Designing a nanobody against a CdiI immunity protein domain

A phenylalanine on one of the target's helices is the most distinctive residue of this site, with side chains from all three of the nanobody's CDR loops gathered around it. The target is a bacterial CdiI immunity protein domain-containing protein. Structures and outcomes alike are computational: a prediction, not an assay, decides how each mutant fares.

Target sequence: MTPVEIEDLRQFFGAYFHQDWCLDANEPDQIVQQYLSEGRSLKELTRLALLIEKYAELMDDDSALERALFSDLWCYYMPSADGLAAHAWLRHVASLLKATK

Starting nanobody: QVQLQESGGGLVQPGGSLRLSCAASGSTSNIVMMGWYRQDPGKGRELVALIFDNGKIIYAGSVKGRFTISRDNAKNTVYLEMSSLKPEDTAVYYCNAFLPVTENGMEEFWGQGTQVTVSS

The two are predicted to dock like this:
Amino acid sequence: MTPVEIEDLRQFFGAYFHQDWCLDANEPDQIVQQYLSEGRSLKELTRLALLIEKYAELMDDDSALERALFSDLWCYYMPSADGLAAHAWLRHVASLLKATK
Amino acid sequence: QVQLQESGGGLVQPGGSLRLSCAASGSTSNIVMMGWYRQDPGKGRELVALIFDNGKIIYAGSVKGRFTISRDNAKNTVYLEMSSLKPEDTAVYYCNAFLPVTENGMEEFWGQGTQVTVSS
Repeated sequence: MTPVEIEDLRQFFGAYFHQDWCLDANEPDQIVQQYLSEGRSLKELTRLALLIEKYAELMDDDSALERALFSDLWCYYMPSADGLAAHAWLRHVASLLKATK
Repeated sequence: QVQLQESGGGLVQPGGSLRLSCAASGSTSNIVMMGWYRQDPGKGRELVALIFDNGKIIYAGSVKGRFTISRDNAKNTVYLEMSSLKPEDTAVYYCNAFLPVTENGMEEFWGQGTQVTVSS
């Protein structure tokens, strides 16, 4: 992935799943709904969903992908703490972004 | 450079307790996250517990309520207090740490691992 593509992912994951994200929401889906409520264009949402899917394909191992979400994208949400595989969570987030009008 | 040394593993009966330690040495002032992963033979490493530099703690659901992570900043040491141990807790336990190395990069460090065996 290009540096620009990685920075766009950081602007989403690092800004919304920051170290205190639990103060903003009880569950990660509520954070995604907050992002969606902020007047995002369909083009912007589609691009982000495709970047998330592309990033998830870089690694096969769920534990390695979860650690990369933290180290590369500054994402403080750990899907495994909720019993979720990181690939499954990222696919879920991408699906939420693509389902919005 | 950071070096991580685990200790405290061993053989214990179901329902027993152990305390794992991970001593960090070297350039430890910039560690942003430390924690514990565990690995069964033939599987990937799975999350057990994490502690961040702001004091936030995360546990895997399978250990929540039984394990406690803590940090002693004076000794640069992270502890895992394990209680109500079960046979499924048997694994090699690895200490993990992340440090920033550049403006946009982080470096990951692992200890050598310590064996925990829960068996009657």

Numbering runs sequentially along each chain, without an antibody scheme. The phenylalanine is target Phe70, which shares its helix with Arg67 and Ser71, while Gln19, Asp20, Trp74, Tyr76 and Met78 lie in loops. Every replacement is made in the binder, and each mutant is compared with the baseline, the best design so far.

1. Asn54Ser/Phe98Trp changes a CDR2 residue that hydrogen-bonds to target Gln19 and a CDR3 ring that rests against target Arg67, Phe70 and Ser71. Upon these replacements, the complex is predicted to form far less readily. The mutant cannot be placed reliably. The larger tryptophan may fit the helix poorly, but serine's share is not separated. The baseline stays.

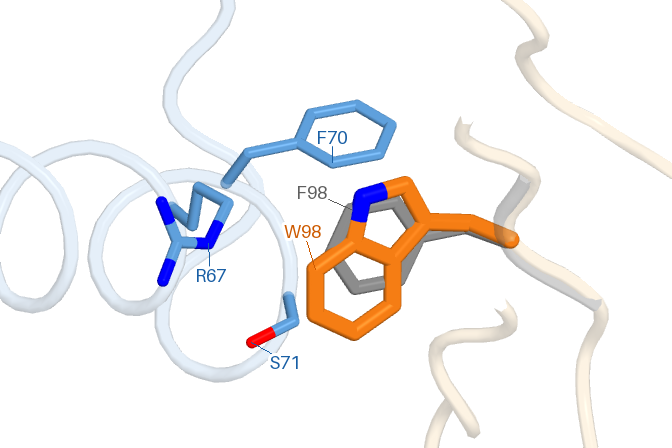
Phe98Trp beside target Arg67, Phe70 and Ser71, with the old side chain gray, the new one orange and target residues blue. Here and below, any dashes link polar atoms that lie close in one sampled model; some don't hold up in repeat predictions, and the text doesn't count them.

2. Phe98Glu/Met106His replaces two CDR3 side chains that both contact target Phe70 and Ser71, with Phe98 also reaching Arg67. According to the structural model, the pair greatly decreases binding and is dropped. No dependable pose emerges. Charged and polar groups probably make poor substitutes for the hydrophobic cover over Phe70.

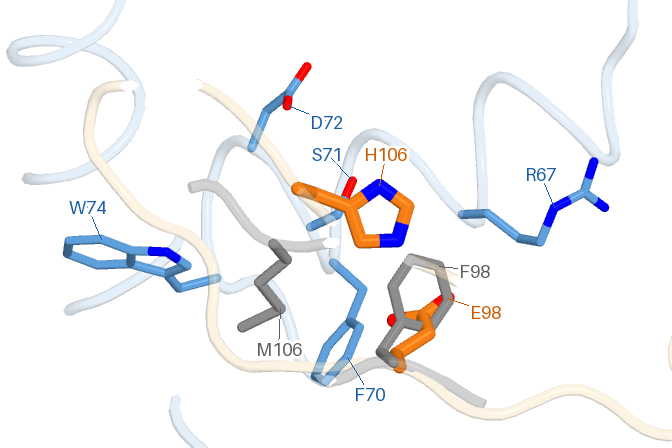
Phe98Glu/Met106His laid onto the earlier design's pose, near target Arg67, Phe70, Ser71 and Trp74.

3. Asn104Leu alters a CDR3 residue that only grazes target Arg10 and Trp74. Here is the call: predicted binding is flat, so the baseline stays. Leu104 makes a backbone hydrogen bond to Arg10, and binder Met106 gains a backbone-to-backbone bond with target Ser71. Extra hydrogen bonds need not help, perhaps because they merely replace bonds to water.

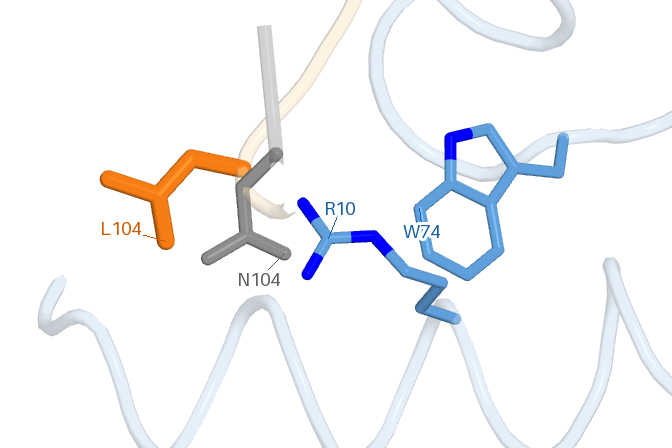
Asn104Leu beside target Arg10 and Trp74.

4. Ile58Leu/Asn104Ile changes a CDR2 residue lying against target Met78, along with the same light contact to Arg10 and Trp74. The prediction shows no real change from the baseline, which is retained. Leu58 reaches target Ala81 as well as Met78, Ile104 leans on Arg10 and makes a backbone hydrogen bond to Trp74, and binder Asn54 gains a bond to target Asp20. Again, added contacts bring no computed advantage.

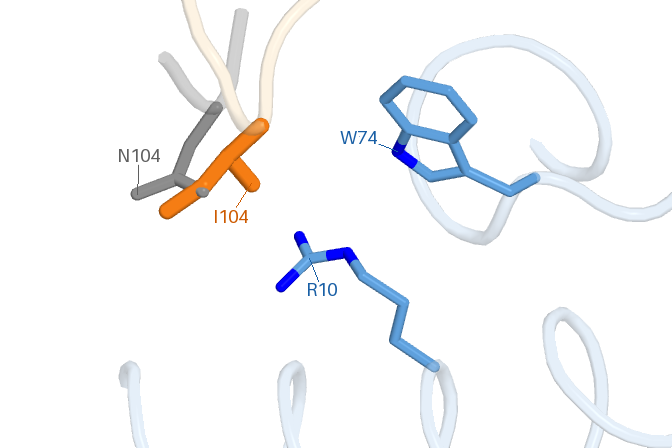
Asn104Ile beside target Arg10 and Trp74.

5. Ile57Pro affects a CDR2 residue with no lasting target contact. Upon this replacement, the complex is expected to form about as readily, and the baseline holds. Proline makes no steady contact either, and the backbone apparently accommodates its rigid ring.

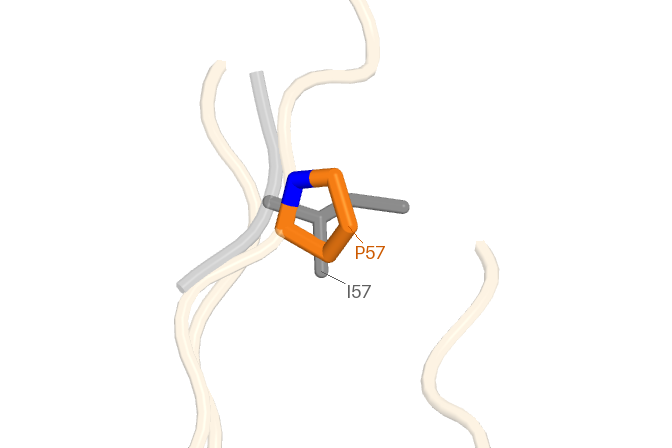
Ile57Pro, with no target residue close enough to be drawn.

6. Met33Ile changes a CDR1 side chain that sits against target Phe70. According to the model, it decreases binding, so methionine stays. The mutant's placement is uncertain. Both residues are hydrophobic, which suggests shape matters: long, flexible methionine can follow an aromatic ring in a way that shorter, β-branched isoleucine may not.

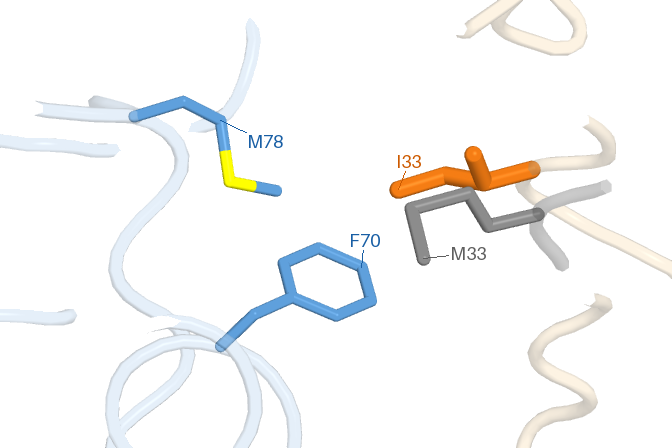
Met33Ile beside target Phe70 and Met78.

7. Leu50Phe/Asn96Asp combines a CDR2 residue touching target Met78 with a CDR3 residue that just brushes target Arg67. The call is that predicted binding is down, and neither replacement is kept. Phe50 still meets Met78, and Asp96 forms no salt bridge with Arg67. The contacts do not explain the loss, although crowding or a poorly paired charge could contribute.

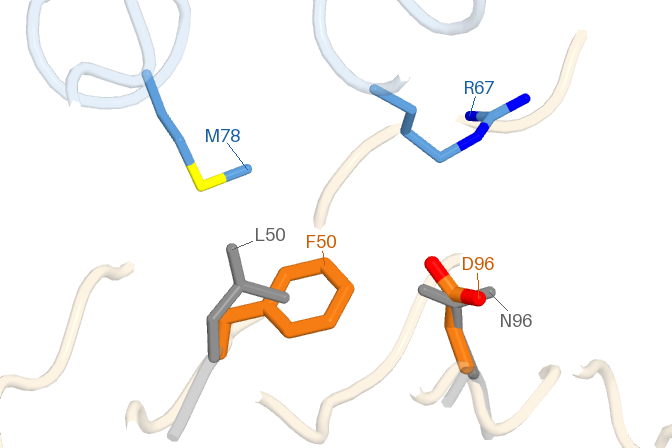
Leu50Phe/Asn96Asp beside target Arg67 and Met78.

8. Asn104His/Glu108Phe changes the CDR3 residue skimming target Arg10 and Trp74 and the CDR3 glutamate that forms a salt bridge with target Arg67. The result is a large predicted regression from the baseline, which stands. No trustworthy pose is found. Position 104 tolerates other side chains, so the lost charge pair is the likelier cause, though histidine is not tested alone.

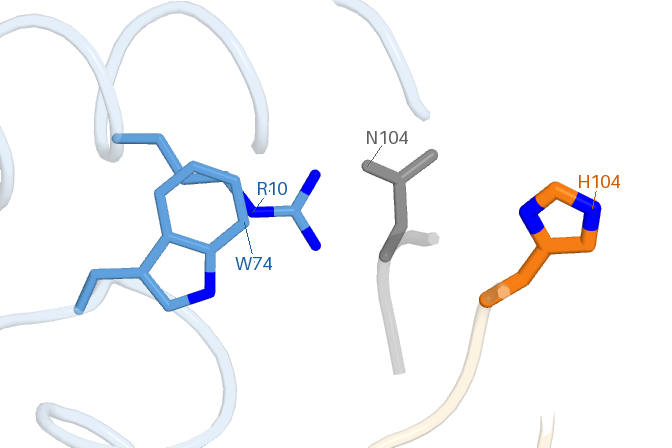
Asn104His laid onto the earlier design's pose, near target Arg10 and Trp74.

9. Lys56Thr/Ile58Phe alters two CDR2 residues: the lysine lies loosely near target Gln19, Trp21, Cys22 and Tyr76, and the isoleucine contacts Met78. Upon these replacements, the modelled complex forms less readily, and the pair is discarded. Its geometry is uncertain. Threonine may be too short to reach the target, or phenylalanine too bulky beside Met78.

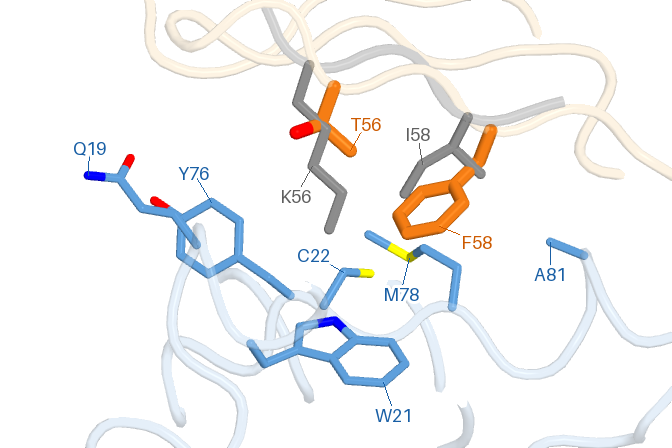
Lys56Thr/Ile58Phe near target Gln19, Trp21, Cys22, Tyr76, Met78 and Ala81.

10. Asn54Leu removes the CDR2 amide that hydrogen-bonds to target Gln19. According to the model, binding is essentially unaffected, and the baseline remains. Leu54 and binder Lys56 both settle against Gln19, while binder Phe98 loses touch with target Arg67. The original hydrogen bond seems dispensable, perhaps because nonpolar contact compensates.

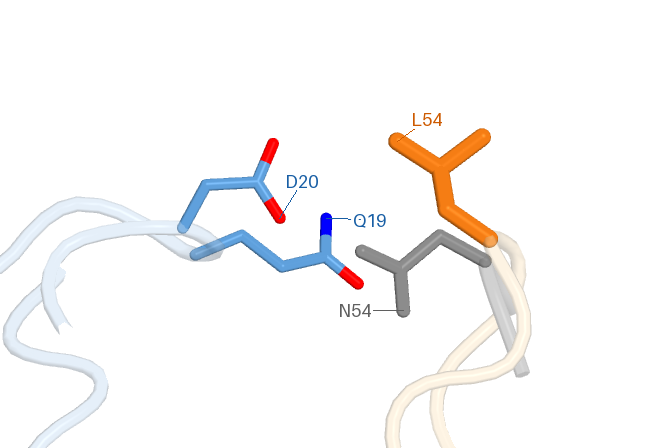
Asn54Leu beside target Gln19 and Asp20.

11. Tyr59Met changes a CDR2 residue in marginal contact with target Ala81. The call here is that computed binding is flat, leaving the baseline in place. Methionine is equally peripheral, so the aromatic ring probably contributes little to the interface.

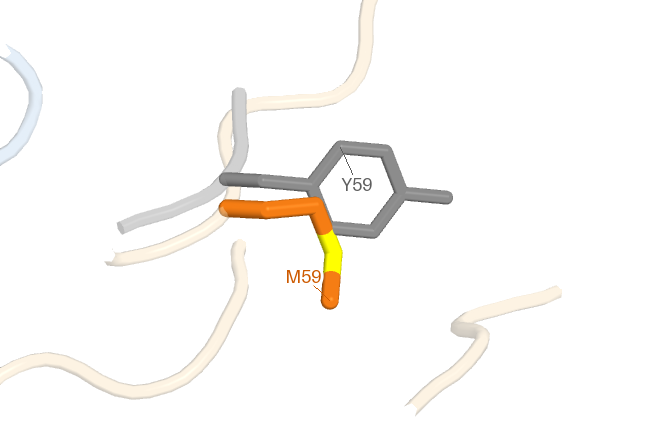
Tyr59Met, with no target residue close enough to be drawn.

12. Lys56Arg/Ile58Val revisits the CDR2 lysine hovering near target Gln19, Trp21, Cys22 and Tyr76, and the isoleucine against Met78. The prediction is an improvement, and this mutant becomes the baseline. Arg56 lies against Cys22 and hydrogen-bonds to the Tyr76 backbone, while Val58 only grazes Met78 and Ala81. Binder Asn54 gains hydrogen bonds to target Asp20 and the Gln19 backbone. Arginine's reach and its hydrogen-bond donors plausibly suit these loops, and the smaller valine may let CDR2 settle, but neither replacement is isolated.

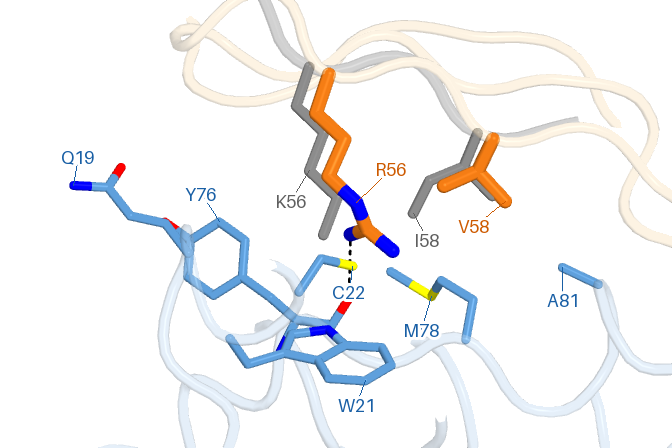
Lys56Arg/Ile58Val near target Gln19, Trp21, Cys22, Tyr76, Met78 and Ala81.

13. Asp53Trp/Tyr59Phe changes CDR2 residues that lightly touch target Gln19 and Ala81, respectively. Upon these replacements, the complex is predicted to form much less readily, so both are dropped. The new residues make the same faint contacts, which leaves the loss unexplained. Since position 59 accepts methionine, one possibility is that tryptophan at 53 disturbs the loop's shape.

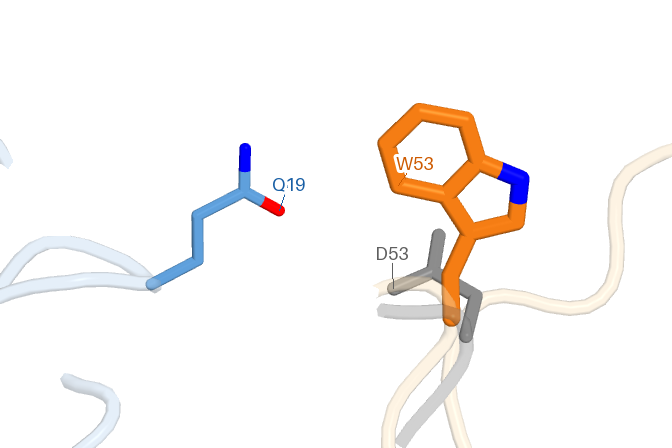
Asp53Trp beside target Gln19.

14. Asn104Leu is now made in the Arg56/Val58 baseline, where the asparagine rests against target Trp74. According to the model, it leaves binding about the same, and it is not adopted. The backbone hydrogen bonds from Leu104 to target Arg10 and from binder Met106 to target Ser71 reappear, and Met106 also reaches Trp74. This part of CDR3 seems able to rearrange with little net effect.

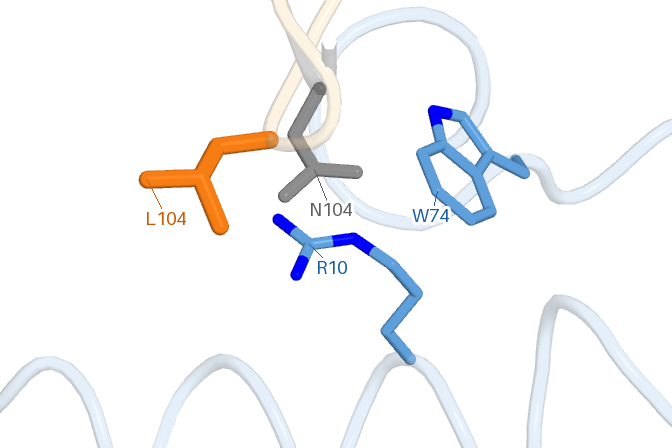
Asn104Leu in the Arg56/Val58 background, beside target Arg10 and Trp74.

15. Met106Trp/Glu108Arg replaces the CDR3 methionine against target Phe70 and Ser71 and the glutamate paired with target Arg67. Here the call is that predicted binding is sharply down, and the baseline stays. The model finds no convincing arrangement. Arginine at 108 would face a like charge, and tryptophan may overfill the methionine's space; either could be responsible.

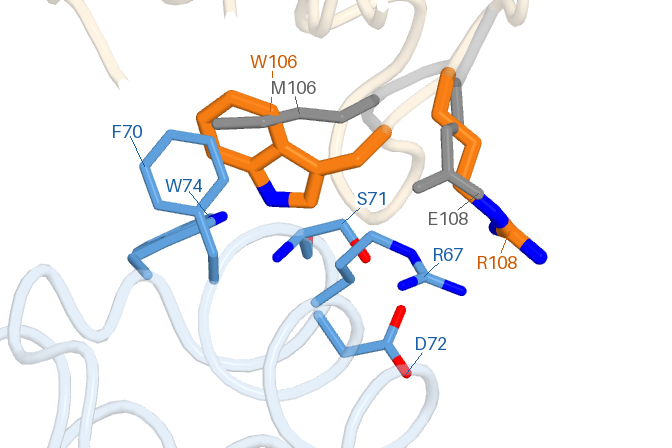
Met106Trp/Glu108Arg laid onto the earlier design's pose, near target Arg67, Phe70, Ser71 and Trp74.

16. Phe52His/Phe98Tyr changes the CDR2 ring spanning target Phe70, Tyr76 and Met78 and the CDR3 ring against Arg67, Phe70 and Ser71. The outcome is a large predicted regression, and both phenylalanines stay. His52 retains only Tyr76, and Tyr98 loses Arg67. Binder Val32 leaves Phe70, and the bonds from binder Asn54 and Arg56 to the target backbone disappear, although Met106 gains a backbone bond with Ser71. More polar rings seem to loosen the hydrophobic core and its surroundings.

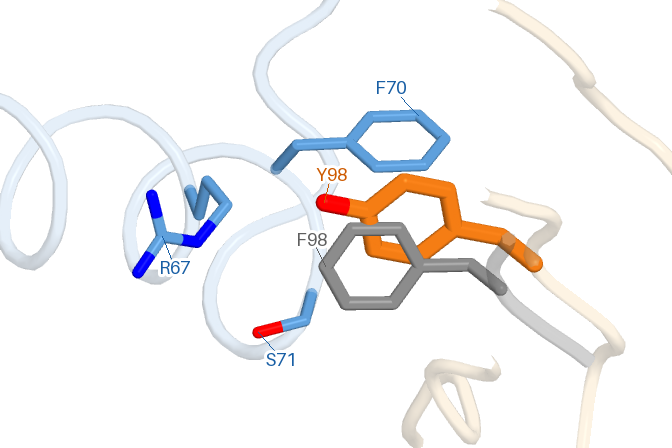
Phe98Tyr beside target Arg67, Phe70 and Ser71.

17. Asn104Thr/Gly105Glu changes the CDR3 asparagine against target Trp74 and a neighboring glycine with no steady contact. Upon these replacements, the complex is predicted to form more readily, and both enter the baseline. Thr104 only brushes target Arg10, Ser71 and Trp74, and Glu105 has no lasting partner. Contacts do not account for the gain, though replacing a flexible glycine might steady the loop.

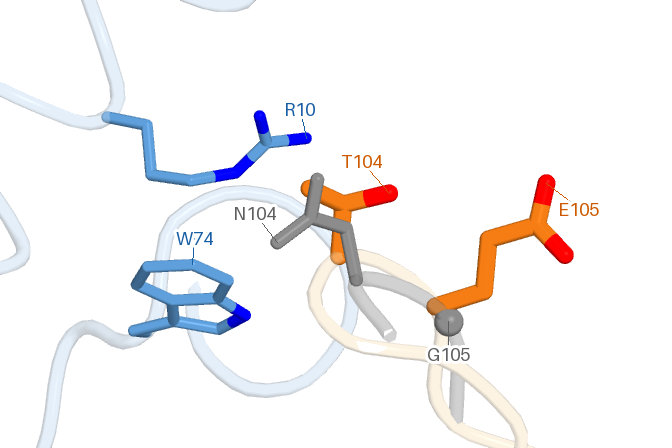
Asn104Thr/Gly105Glu near target Arg10 and Trp74.

18. Pro100Arg alters a CDR3 residue that makes no persistent contact with the target. According to the model, it increases binding, and it joins the baseline. Arginine has no steady partner on the target either, so the cause is unclear. A change in loop conformation is possible, as is long-range attraction to the acidic target.

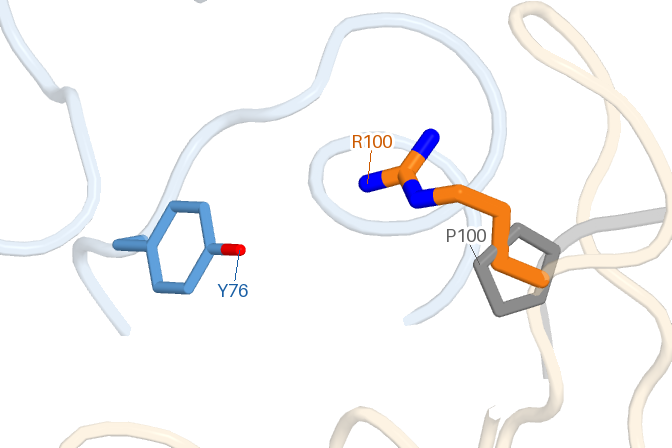
Pro100Arg near target Tyr76.

19. Phe98Trp, this time alone, enlarges the CDR3 ring that meets target Arg67, Phe70 and Ser71. The call is that predicted binding is far down, so phenylalanine stays. Trp98 keeps Phe70 and Ser71 but loses Arg67, suggesting that the larger ring cannot sit the same way on the helix. This replacement could therefore be enough to explain the first mutant's result.

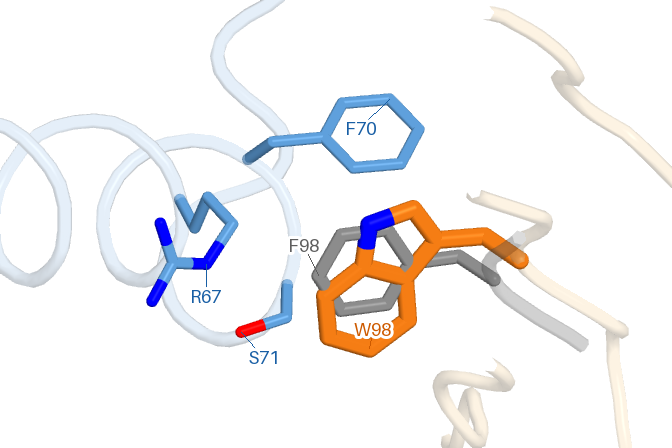
Phe98Trp as a single replacement, beside target Arg67, Phe70 and Ser71.

The best design overall is mutant 18, which carries Lys56Arg/Ile58Val/Pro100Arg/Asn104Thr/Gly105Glu. It is predicted to bind far better than the start, with a confidently modelled interface in which Val58 contacts target Met78 and Thr104 contacts target Trp74.

Final nanobody: QVQLQESGGGLVQPGGSLRLSCAASGSTSNIVMMGWYRQDPGKGRELVALIFDNGRIVYAGSVKGRFTISRDNAKNTVYLEMSSLKPEDTAVYYCNAFLRVTETEMEEFWGQGTQVTVSS

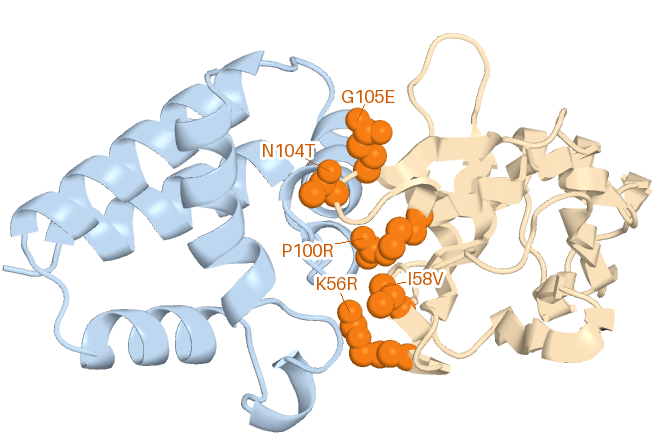
The final complex, with the target pale blue, the binder pale orange and side chains that differ from the start as orange spheres.

For this target, the predictions favor a closely fitted hydrophobic surface around Phe70, supplied by binder Val32, Met33, Phe52, Phe98 and Met106, with Phe52 and Leu50 covering target Met78. Shape matters, since even Met33Ile and Phe98Trp weaken predicted binding on their own. Target Arg67 appears to want an acidic partner at binder position 108, along with contact from Phe98 and the framework aromatics Tyr37 and Trp110. Framework Arg45 adds a backbone hydrogen bond to target Ser63, though these framework residues are untested.

Around that core, the predictions favor a long hydrogen-bond donor at 56 together with a small aliphatic residue at 58, facing target Cys22, Tyr76 and Met78. They also favor Arg100 and the Thr104/Glu105 pair, for reasons the contacts do not reveal. Positions 54, 57, 59 and 104 tolerate some variation. They argue against bulkier or more polar residues in the core and against losing the negative charge at 108, and they caution against large aromatics at 50, 53 and 58, although much of that evidence comes from paired replacements.